A phenylalanine in a target loop, followed directly by a proline and three aliphatic residues, was the most distinctive feature of this site. The target was a Trm112 family protein from unclassified Gammaproteobacteria, possibly just one domain of it, and the binder was a 119-residue nanobody. All structures and binding effects here came from computation, not from experiment.

Target sequence: MSIENSFLEYICCPITKQPLDFVSKELLSKINHSINKSKISRKDGRSIDYSLTNALITKDKTIIYPVYDDFPILIEDYAILMEQIK

Starting nanobody: QVQLAETGGGLVQPGGARTLSCAASESISSRMIFGWYRQAPGKPRELVAEIPGAGVTQYGDSLKGRFTISRDNAANTVNLQMNNLAPEDTALYYCNARKLKNFHYDTYWGQGTQVTVSS

Co-folded model of the target and the binder:
């Protein structure tokens, strides 16, 4: 895992244009628990049936994007709304 | 510009298996999201499988377990293994790539390879 913090300066949420930061370990566990116990959908409507190894979150903490192989998937289709996470 | 070339289509008997391959004009990497889509006559194009990362896959409804997407870094291909094929799997199968370029993803499609399952 090696996304440098300076990389965060060059990216933003493709939907809201907000800055992004890495989710905490605790929040990631909560997100993954919700994925495992309930139906969590991407913004394109497809269900997620796998755990995230990392993610970015908007400053207002409403939208997350998965990070796969150390690269964030900053595509609106892959956005996950935090309102789904219980 | 990424160019994608599908191979492996053809006629197959019900219950049969087939592997489709998608060759990319650039080195496949974790910064590229690959997928397979299909379009049967009279139906909209639909997701078959996508592989956004090396260990992450997602499948279209009812296809997980029969179909498997994988990356073959040595061959520089993205493969779709299809098992227990049935006539409803008859379709034109397209490779898709999304490449991260300047903080945006650009989308590329192959021309498609026909899979026909006789009934």
């Amino acid at each position: 895992m090696s996304i440098e913090n300076s990389f965060l300066e060059y990216i933003c949420c493709p939907i809201t244009k907000q800055p992004l930061d890495f989710v905490s370990k605790e929040l990631l566990s909560k997100i993954n628990h919700s994925i495992n116990k309930s139906k969590i959908s991407r913004k394109d409507g497809r269900s997620i049936d796998y755990s995230l190894t990392n993610a970015l979150i908007t400053k207002d903490k409403t939208i997350i994007y998965p990070v796969y192989d150390d690269f964030p998937i900053l595509i609106e289709d892959y956005a996950i709304l935090m309102e789904q996470i219980k | 510009q990424v160019q994608l070339a599908e191979t492996g289509g053809g006629l197959v008997q019900p219950g049969g298996a087939r592997t489709l391959s998608c060759a990319a004009s650039e080195s496949i990497s974790s910064r590229m999201i690959f997928g397979w889509y299909r379009q049967a006559p009279g139906k909209p194009r639909e997701l078959v499988a996508e592989i956004p990362g090396a260990g992450v896959t997602q499948y279209g409804d009812s296809l997980k377990g029969r179909f498997t997407i994988s990356r073959d870094n040595a061959a520089n291909t993205v493969n779709l293994q299809m098992n227990n094929l049935a006539p409803e799997d008859t379709a034109l199968y397209y490779c898709n790539a999304r490449k991260l370029k300047n903080f945006h993803y650009d989308t590329y499609w192959g021309q498609g390879t026909q899979v026909t399952v006789s009934s």

Numbering runs sequentially along each chain, with no antibody scheme. That phenylalanine, the target's Phe71, initially lay against Arg31 of the nanobody's CDR1. CDR2 covered the target's Tyr50, Tyr68 and Tyr78, while CDR3 reached its Phe7, Tyr10, Ile11, Ile73 and Ile75. Every swap below was made in the nanobody, and each mutant was built from and compared with the incumbent, the best design up to that point.

Following L100A, predicted binding to the target was enhanced. Leu100 in CDR3 had made no steady contact, whereas alanine settled against the target's Phe71. The nanobody's Phe103 also gained the target's Phe71 and Pro72 while letting go of Tyr10. The smaller side chain probably let the loop sit closer to this nonpolar patch. This mutant became the incumbent.

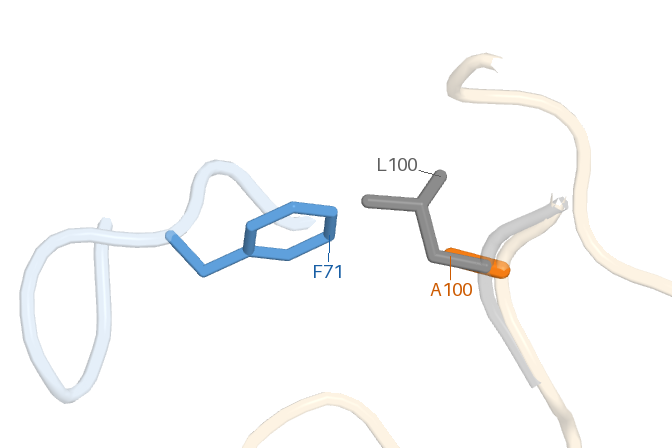
L100A beside the target's Phe71, with the old side chain in gray, the new one in orange and target residues in blue. In every panel, a dashed line is a polar contact in that particular model; a bond that most other predictions lack is treated as absent in the text.

V56I left predicted binding about unchanged. At this CDR2 position, valine and isoleucine both rested on the target's Tyr50 and Tyr68. The extra carbon found no new partner, and the incumbent stayed.

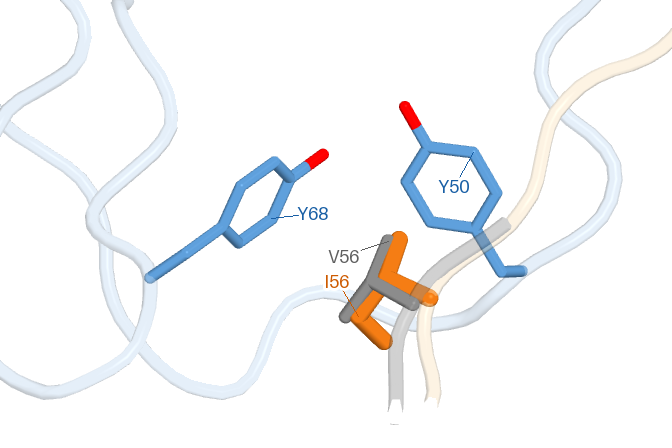
V56I with the target's Tyr50 and Tyr68.

For A100S/Y105L, the predicted call was a large drop in binding. In the incumbent's CDR3, Ala100 touched the target's Phe71 and Tyr105 lay across its Ile73 and Ile75. The mutant could not be placed reliably on the target. Either a hydroxyl beside Phe71 or the loss of a broad aromatic face could have hurt, and the pair did not separate them.

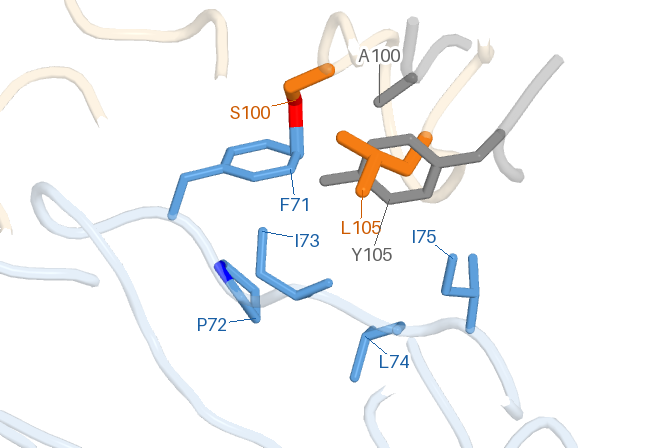
A100S/Y105L by the target stretch from Phe71 to Ile75.

A100D was flagged for a predicted loss of affinity. Aspartate still reached the target's Phe71, but the nanobody's Ser30 came away from the target's Asp69. A carboxylate is costly to pull out of water, and a phenyl ring offers little in return, which may explain the loss. Ala100 stayed.

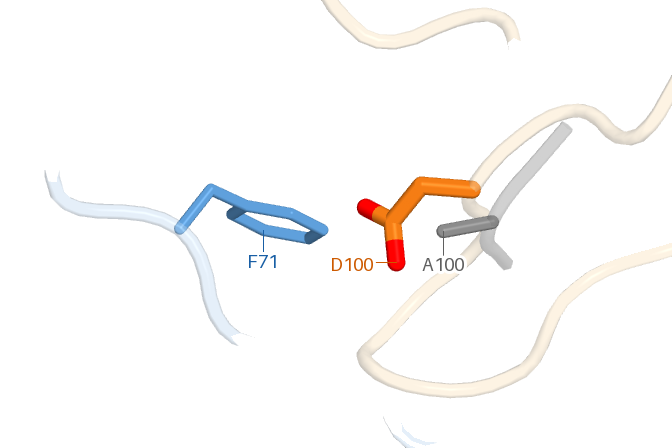
A100D next to the target's Phe71.

What Y105M produced was much weaker predicted binding. With the CDR3 tyrosine that had covered the target's Ile73 and Ile75 replaced, no dependable complex emerged. Methionine is hydrophobic but narrow and flexible, so greasiness alone apparently could not stand in for the ring.

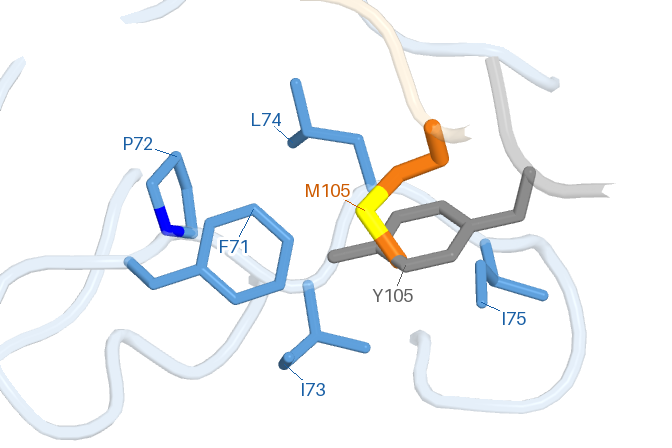
Y105M near the target's Phe71, Pro72, Ile73, Leu74 and Ile75.

Our model estimated that R31Y/F103L diminished binding. Arg31 in CDR1 had leaned on the target's Phe71, and Phe103 in CDR3 had spanned its Phe7, Ile11, Phe71 and Pro72. The mutant's position was too uncertain to read new contacts from. Both swaps altered the cover around Phe71, so neither could take the blame alone.

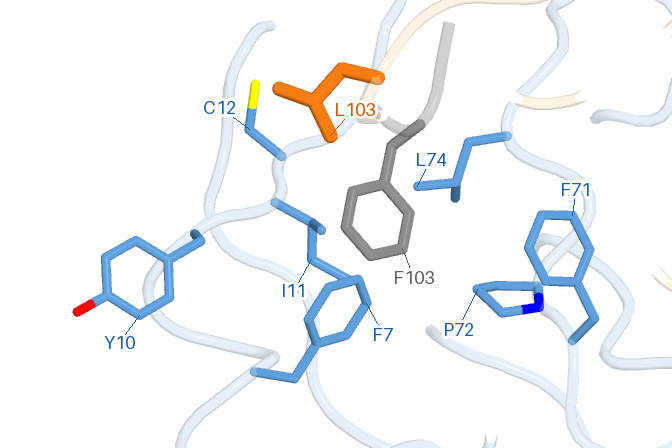
F103L among the target's Phe7, Tyr10, Ile11, Phe71 and Pro72.

Following P52R, predicted binding was sharply reduced. Pro52 in CDR2 had nestled against the target's Tyr68 and Tyr78, and the arginine mutant found no convincing way to sit. A long, charged side chain was probably hard to accommodate between those rings, particularly with the target's own Arg42 nearby.

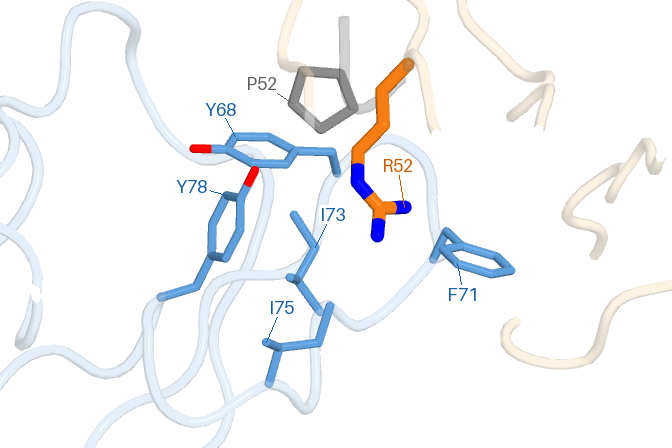
P52R with the target's Tyr68, Phe71, Ile73, Ile75 and Tyr78.

Y105V greatly weakened predicted binding. Again the tyrosine's contact with the target's Ile73 and Ile75 gave way to an unresolved binding mode. Short, branched valine fared as badly as flexible methionine, suggesting that this surface needed the reach and flat shape of the ring. It also made Y105L a plausible culprit in the earlier pair.

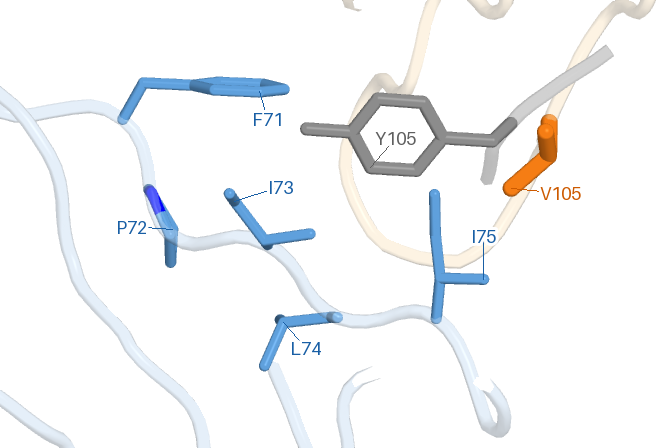
Y105V beside the target's Phe71 through Ile75.

On P52W/A100L, the prediction came back as reduced binding. Trp52 kept proline's partners, the target's Tyr68 and Tyr78, and added its Tyr50 and Pro66. The nanobody's Glu50, Ala54 and Arg98 made new contacts with the target's Tyr78, Tyr68 and Ile75, respectively, though its Ser30 left the target's Asp69.

The restored Leu100 did touch the target's Phe71, but the nanobody's Phe103 lost Phe71 and Pro72, the very partners it had gained with L100A. That reversal may have outweighed the added packing, so tryptophan's own effect remained unknown.

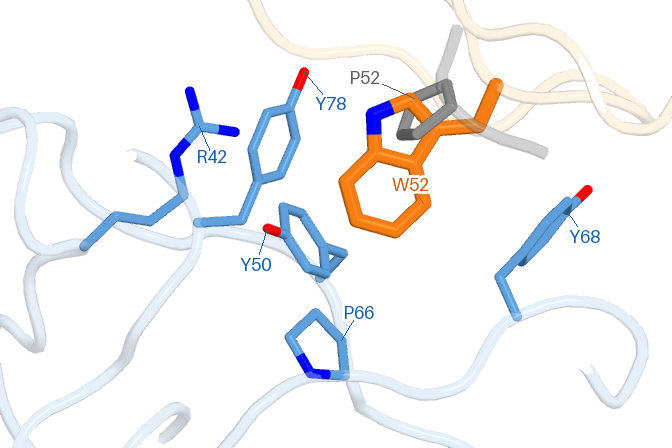
P52W amid the target's Arg42, Tyr50, Pro66, Tyr68 and Tyr78.

I33P/Y105G drew a flag for a large predicted affinity loss. Ile33 in CDR1 had contacted the target's Ile73 and Tyr78, and Tyr105 its Ile73 and Ile75. No trustworthy arrangement remained. Glycine removed the ring altogether and proline could have distorted the backbone, but since changing Tyr105 alone had been so damaging, this said little about position 33.

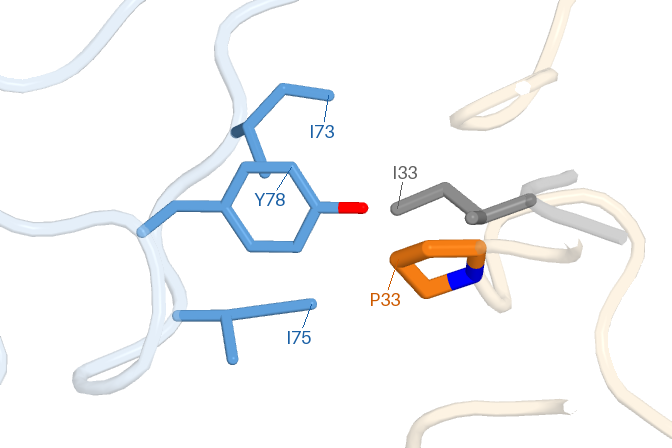
I33P near the target's Ile73, Ile75 and Tyr78.

What G53R/V56T gave in the model was weaker binding. Gly53 in CDR2 had only grazed the target's Asp69, while arginine formed a salt bridge with it and lay against both Asp69 and Tyr68. Thr56 kept valine's contacts with the target's Tyr50 and Tyr68. The contacts did not explain the decline. An exposed salt bridge is often worth little, and threonine put a hydroxyl against the rings, but neither swap was tested alone.

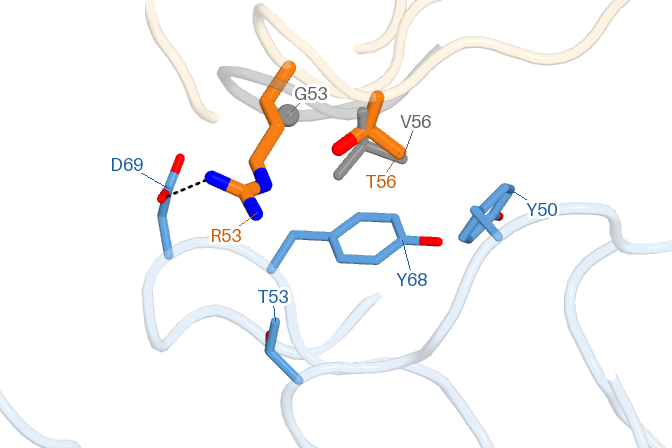
G53R/V56T with the target's Tyr50, Thr53, Tyr68 and Asp69.

Our model estimated that P52I/G53A boosted binding by a large margin. Ile52 held the target's Tyr68 and Tyr78 and extended to its Tyr50, while Ala53 met Tyr68 where glycine had merely brushed Asp69. The nanobody's Glu50 gained packing on the target's Tyr78, and its Arg98 on the target's Ile75. Its Ser30 lost the target's Asp69, so that contact looked dispensable.

Modest nonpolar side chains plausibly filled the tyrosine cluster without crowding it, though the credit belonged to the pair. This mutant took over as incumbent, with Ala100 retained.

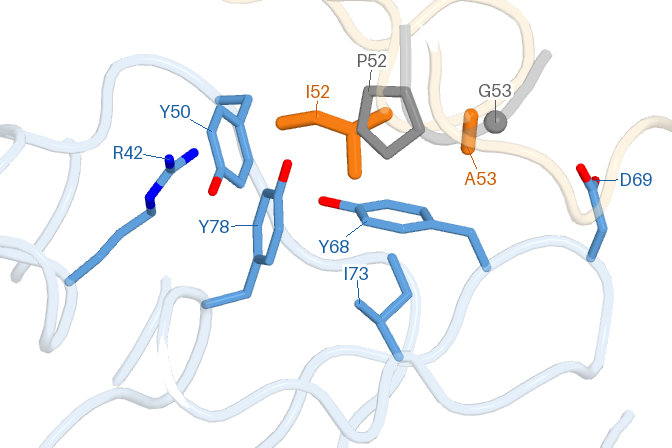
P52I/G53A among the target's Arg42, Tyr50, Tyr68, Asp69, Ile73 and Tyr78.

Following F103S, modelled binding was reduced. The CDR3 phenylalanine had linked the target's helix residue Phe7 with its loop residues Ile11, Phe71 and Pro72. Serine reached only Ile11. A small polar group presumably left most of that hydrophobic patch uncovered, and the swap was dropped.

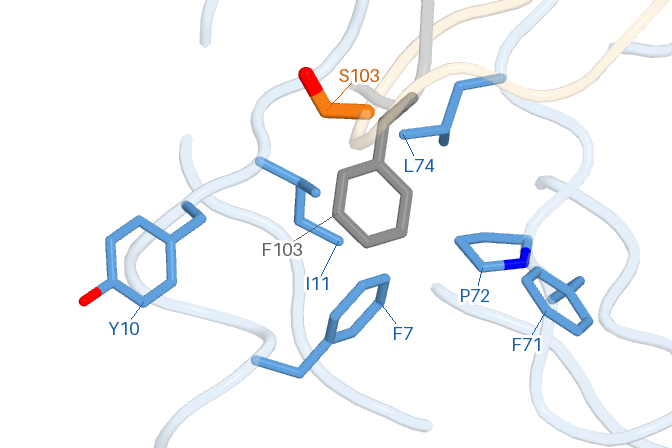
F103S facing the target's Phe7, Tyr10, Ile11, Phe71, Pro72 and Leu74.

I33H/F103E severely weakened predicted binding. Ile33 had sat on the target's Ile73 and Tyr78, and Phe103 on the patch around its Phe7 and Phe71. The mutant had no well-defined place on the target. Both swaps brought polar groups to largely nonpolar surfaces, one of them charged, and either or both could have been responsible.

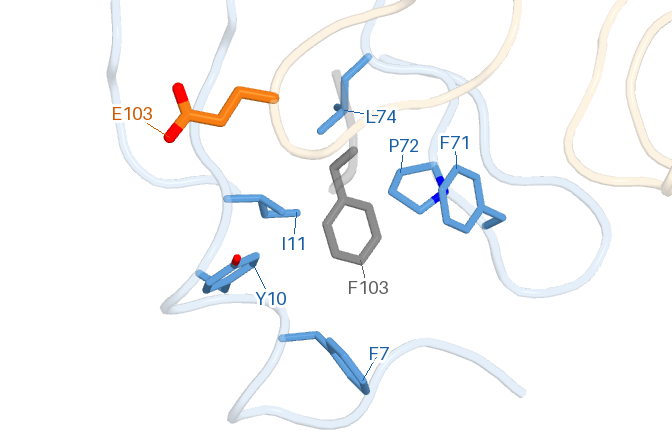
F103E laid onto the earlier design's pose, with the target's Phe7, Ile11, Phe71 and Pro72.

For Q58N/F103L, the predicted call was essentially no change in binding. Gln58 in CDR2 had touched the target's Arg46 and Tyr50 and hydrogen-bonded to its Ser47 backbone. Asparagine gave up Arg46, kept the others and added a hydrogen bond to the target's Asp49 backbone. Leu103 retained only the target's Ile11. A gain at 58 might have cancelled a loss at 103, or both effects might have been small. The incumbent stood.

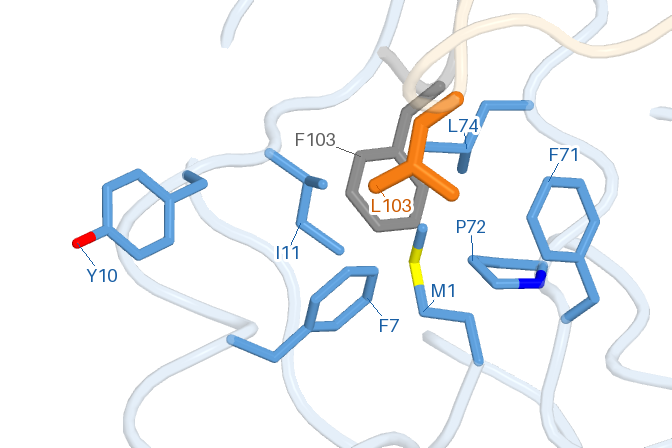
F103L with the target's Phe7, Tyr10, Ile11, Phe71 and Pro72.

T57K/Q58N was flagged for a predicted affinity gain. Asn58 again traded glutamine's contact with the target's Arg46 for hydrogen bonds to the backbone of both Ser47 and Asp49, while staying on Tyr50. The shorter amide seemed well matched to that loop. Lys57, like threonine before it, hardly met the target's Asp49 and Tyr50, although longer-range attraction to the aspartate was conceivable. Neither swap was isolated, and both went into the new incumbent.

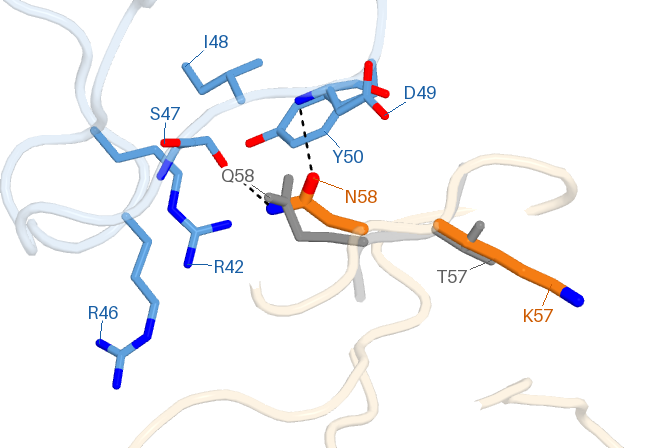
T57K/Q58N along the target's Arg42 and Arg46 through Tyr50.

What V56I/N58Y produced was far weaker predicted binding. Ile56 kept valine's partners, the target's Tyr50 and Tyr68, but Tyr58 lost the backbone hydrogen bonds and Tyr50, resting on the target's Arg46 instead. The nanobody's Ile33, Glu50 and Ile52 also lost packing on the target's Ile73, Tyr78 and Tyr50, respectively. Since V56I had been neutral in an earlier background, the likelier cause was the bulky tyrosine loosening the fit.

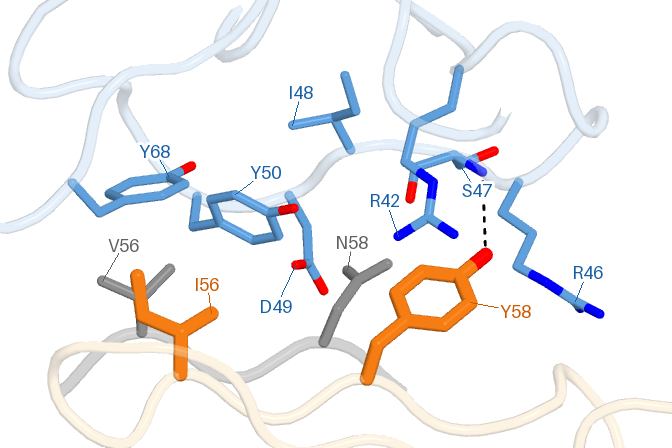
V56I/N58Y by the target's Arg46, Ser47, Asp49, Tyr50 and Tyr68.

Our model estimated that R31W diminished binding. Arg31 in CDR1 had lain against the target's Phe71, whereas tryptophan held no lasting contact. The nanobody's Met32 picked up Phe71, and its Tyr105 hydrogen-bonded to the target's Pro72 backbone. However, its Phe103 lost the target's Phe71, and its Ile33 and Glu50 lost packing on the target's Tyr78. Arginine's flexible chain may have fitted where a rigid ring could not, consistent with the R31Y/F103L result.

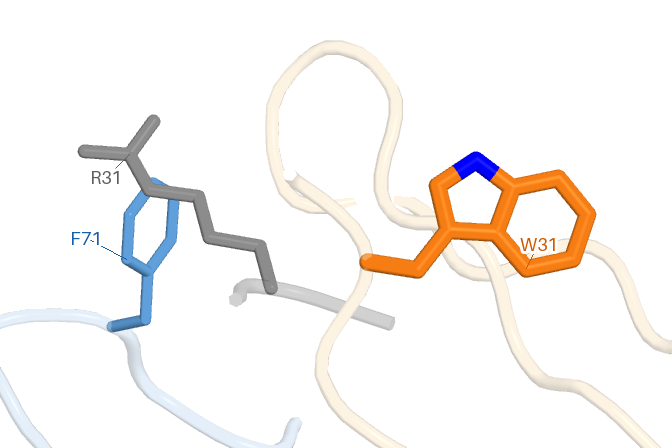
R31W beside the target's Phe71.

The best design overall was therefore P52I/G53A/T57K/Q58N/L100A. It had a confidently modelled interface and was predicted to bind far better than the starting nanobody.

Final nanobody: QVQLAETGGGLVQPGGARTLSCAASESISSRMIFGWYRQAPGKPRELVAEIIAAGVKNYGDSLKGRFTISRDNAANTVNLQMNNLAPEDTALYYCNARKAKNFHYDTYWGQGTQVTVSS

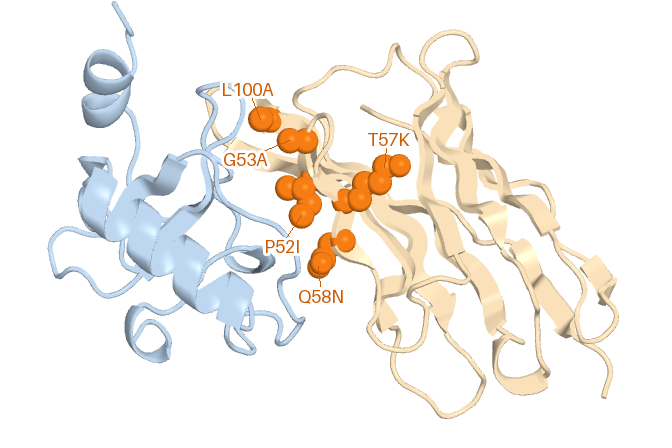
The whole final complex, with the target in pale blue, the nanobody in pale orange and side chains that differ from the start as orange spheres.

For this target, the predictions favored close nonpolar cover of the loop from Phe71 to Ile75. On the nanobody, that meant Tyr105 above all, along with a small alanine at 100, Arg31 against the target's Phe71, and Ile33 on its Ile73 and Tyr78. Phenylalanine at 103 gave the broadest cover of the neighboring patch, although leucine was tolerated alongside Asn58.

Against the target's Tyr50, Tyr68 and Tyr78, the predictions favored compact aliphatic residues: Ile52 with Ala53, and valine or isoleucine at 56. Along its Ser47 and Asp49 backbone, they favored a short amide, Asn58, paired with Lys57. The nanobody's Glu50, Lys64 and Arg98 formed salt bridges to the target's Arg42, Asp49 and Asp77, respectively, but were never varied, so their worth was untested.

The things to avoid, on these predictions, were losing the ring at 105, putting arginine at 52, aspartate at 100 or serine at 103, and adding bulky aromatics at 31 or, probably, 58. A new contact was most promising when the packing around it stayed intact.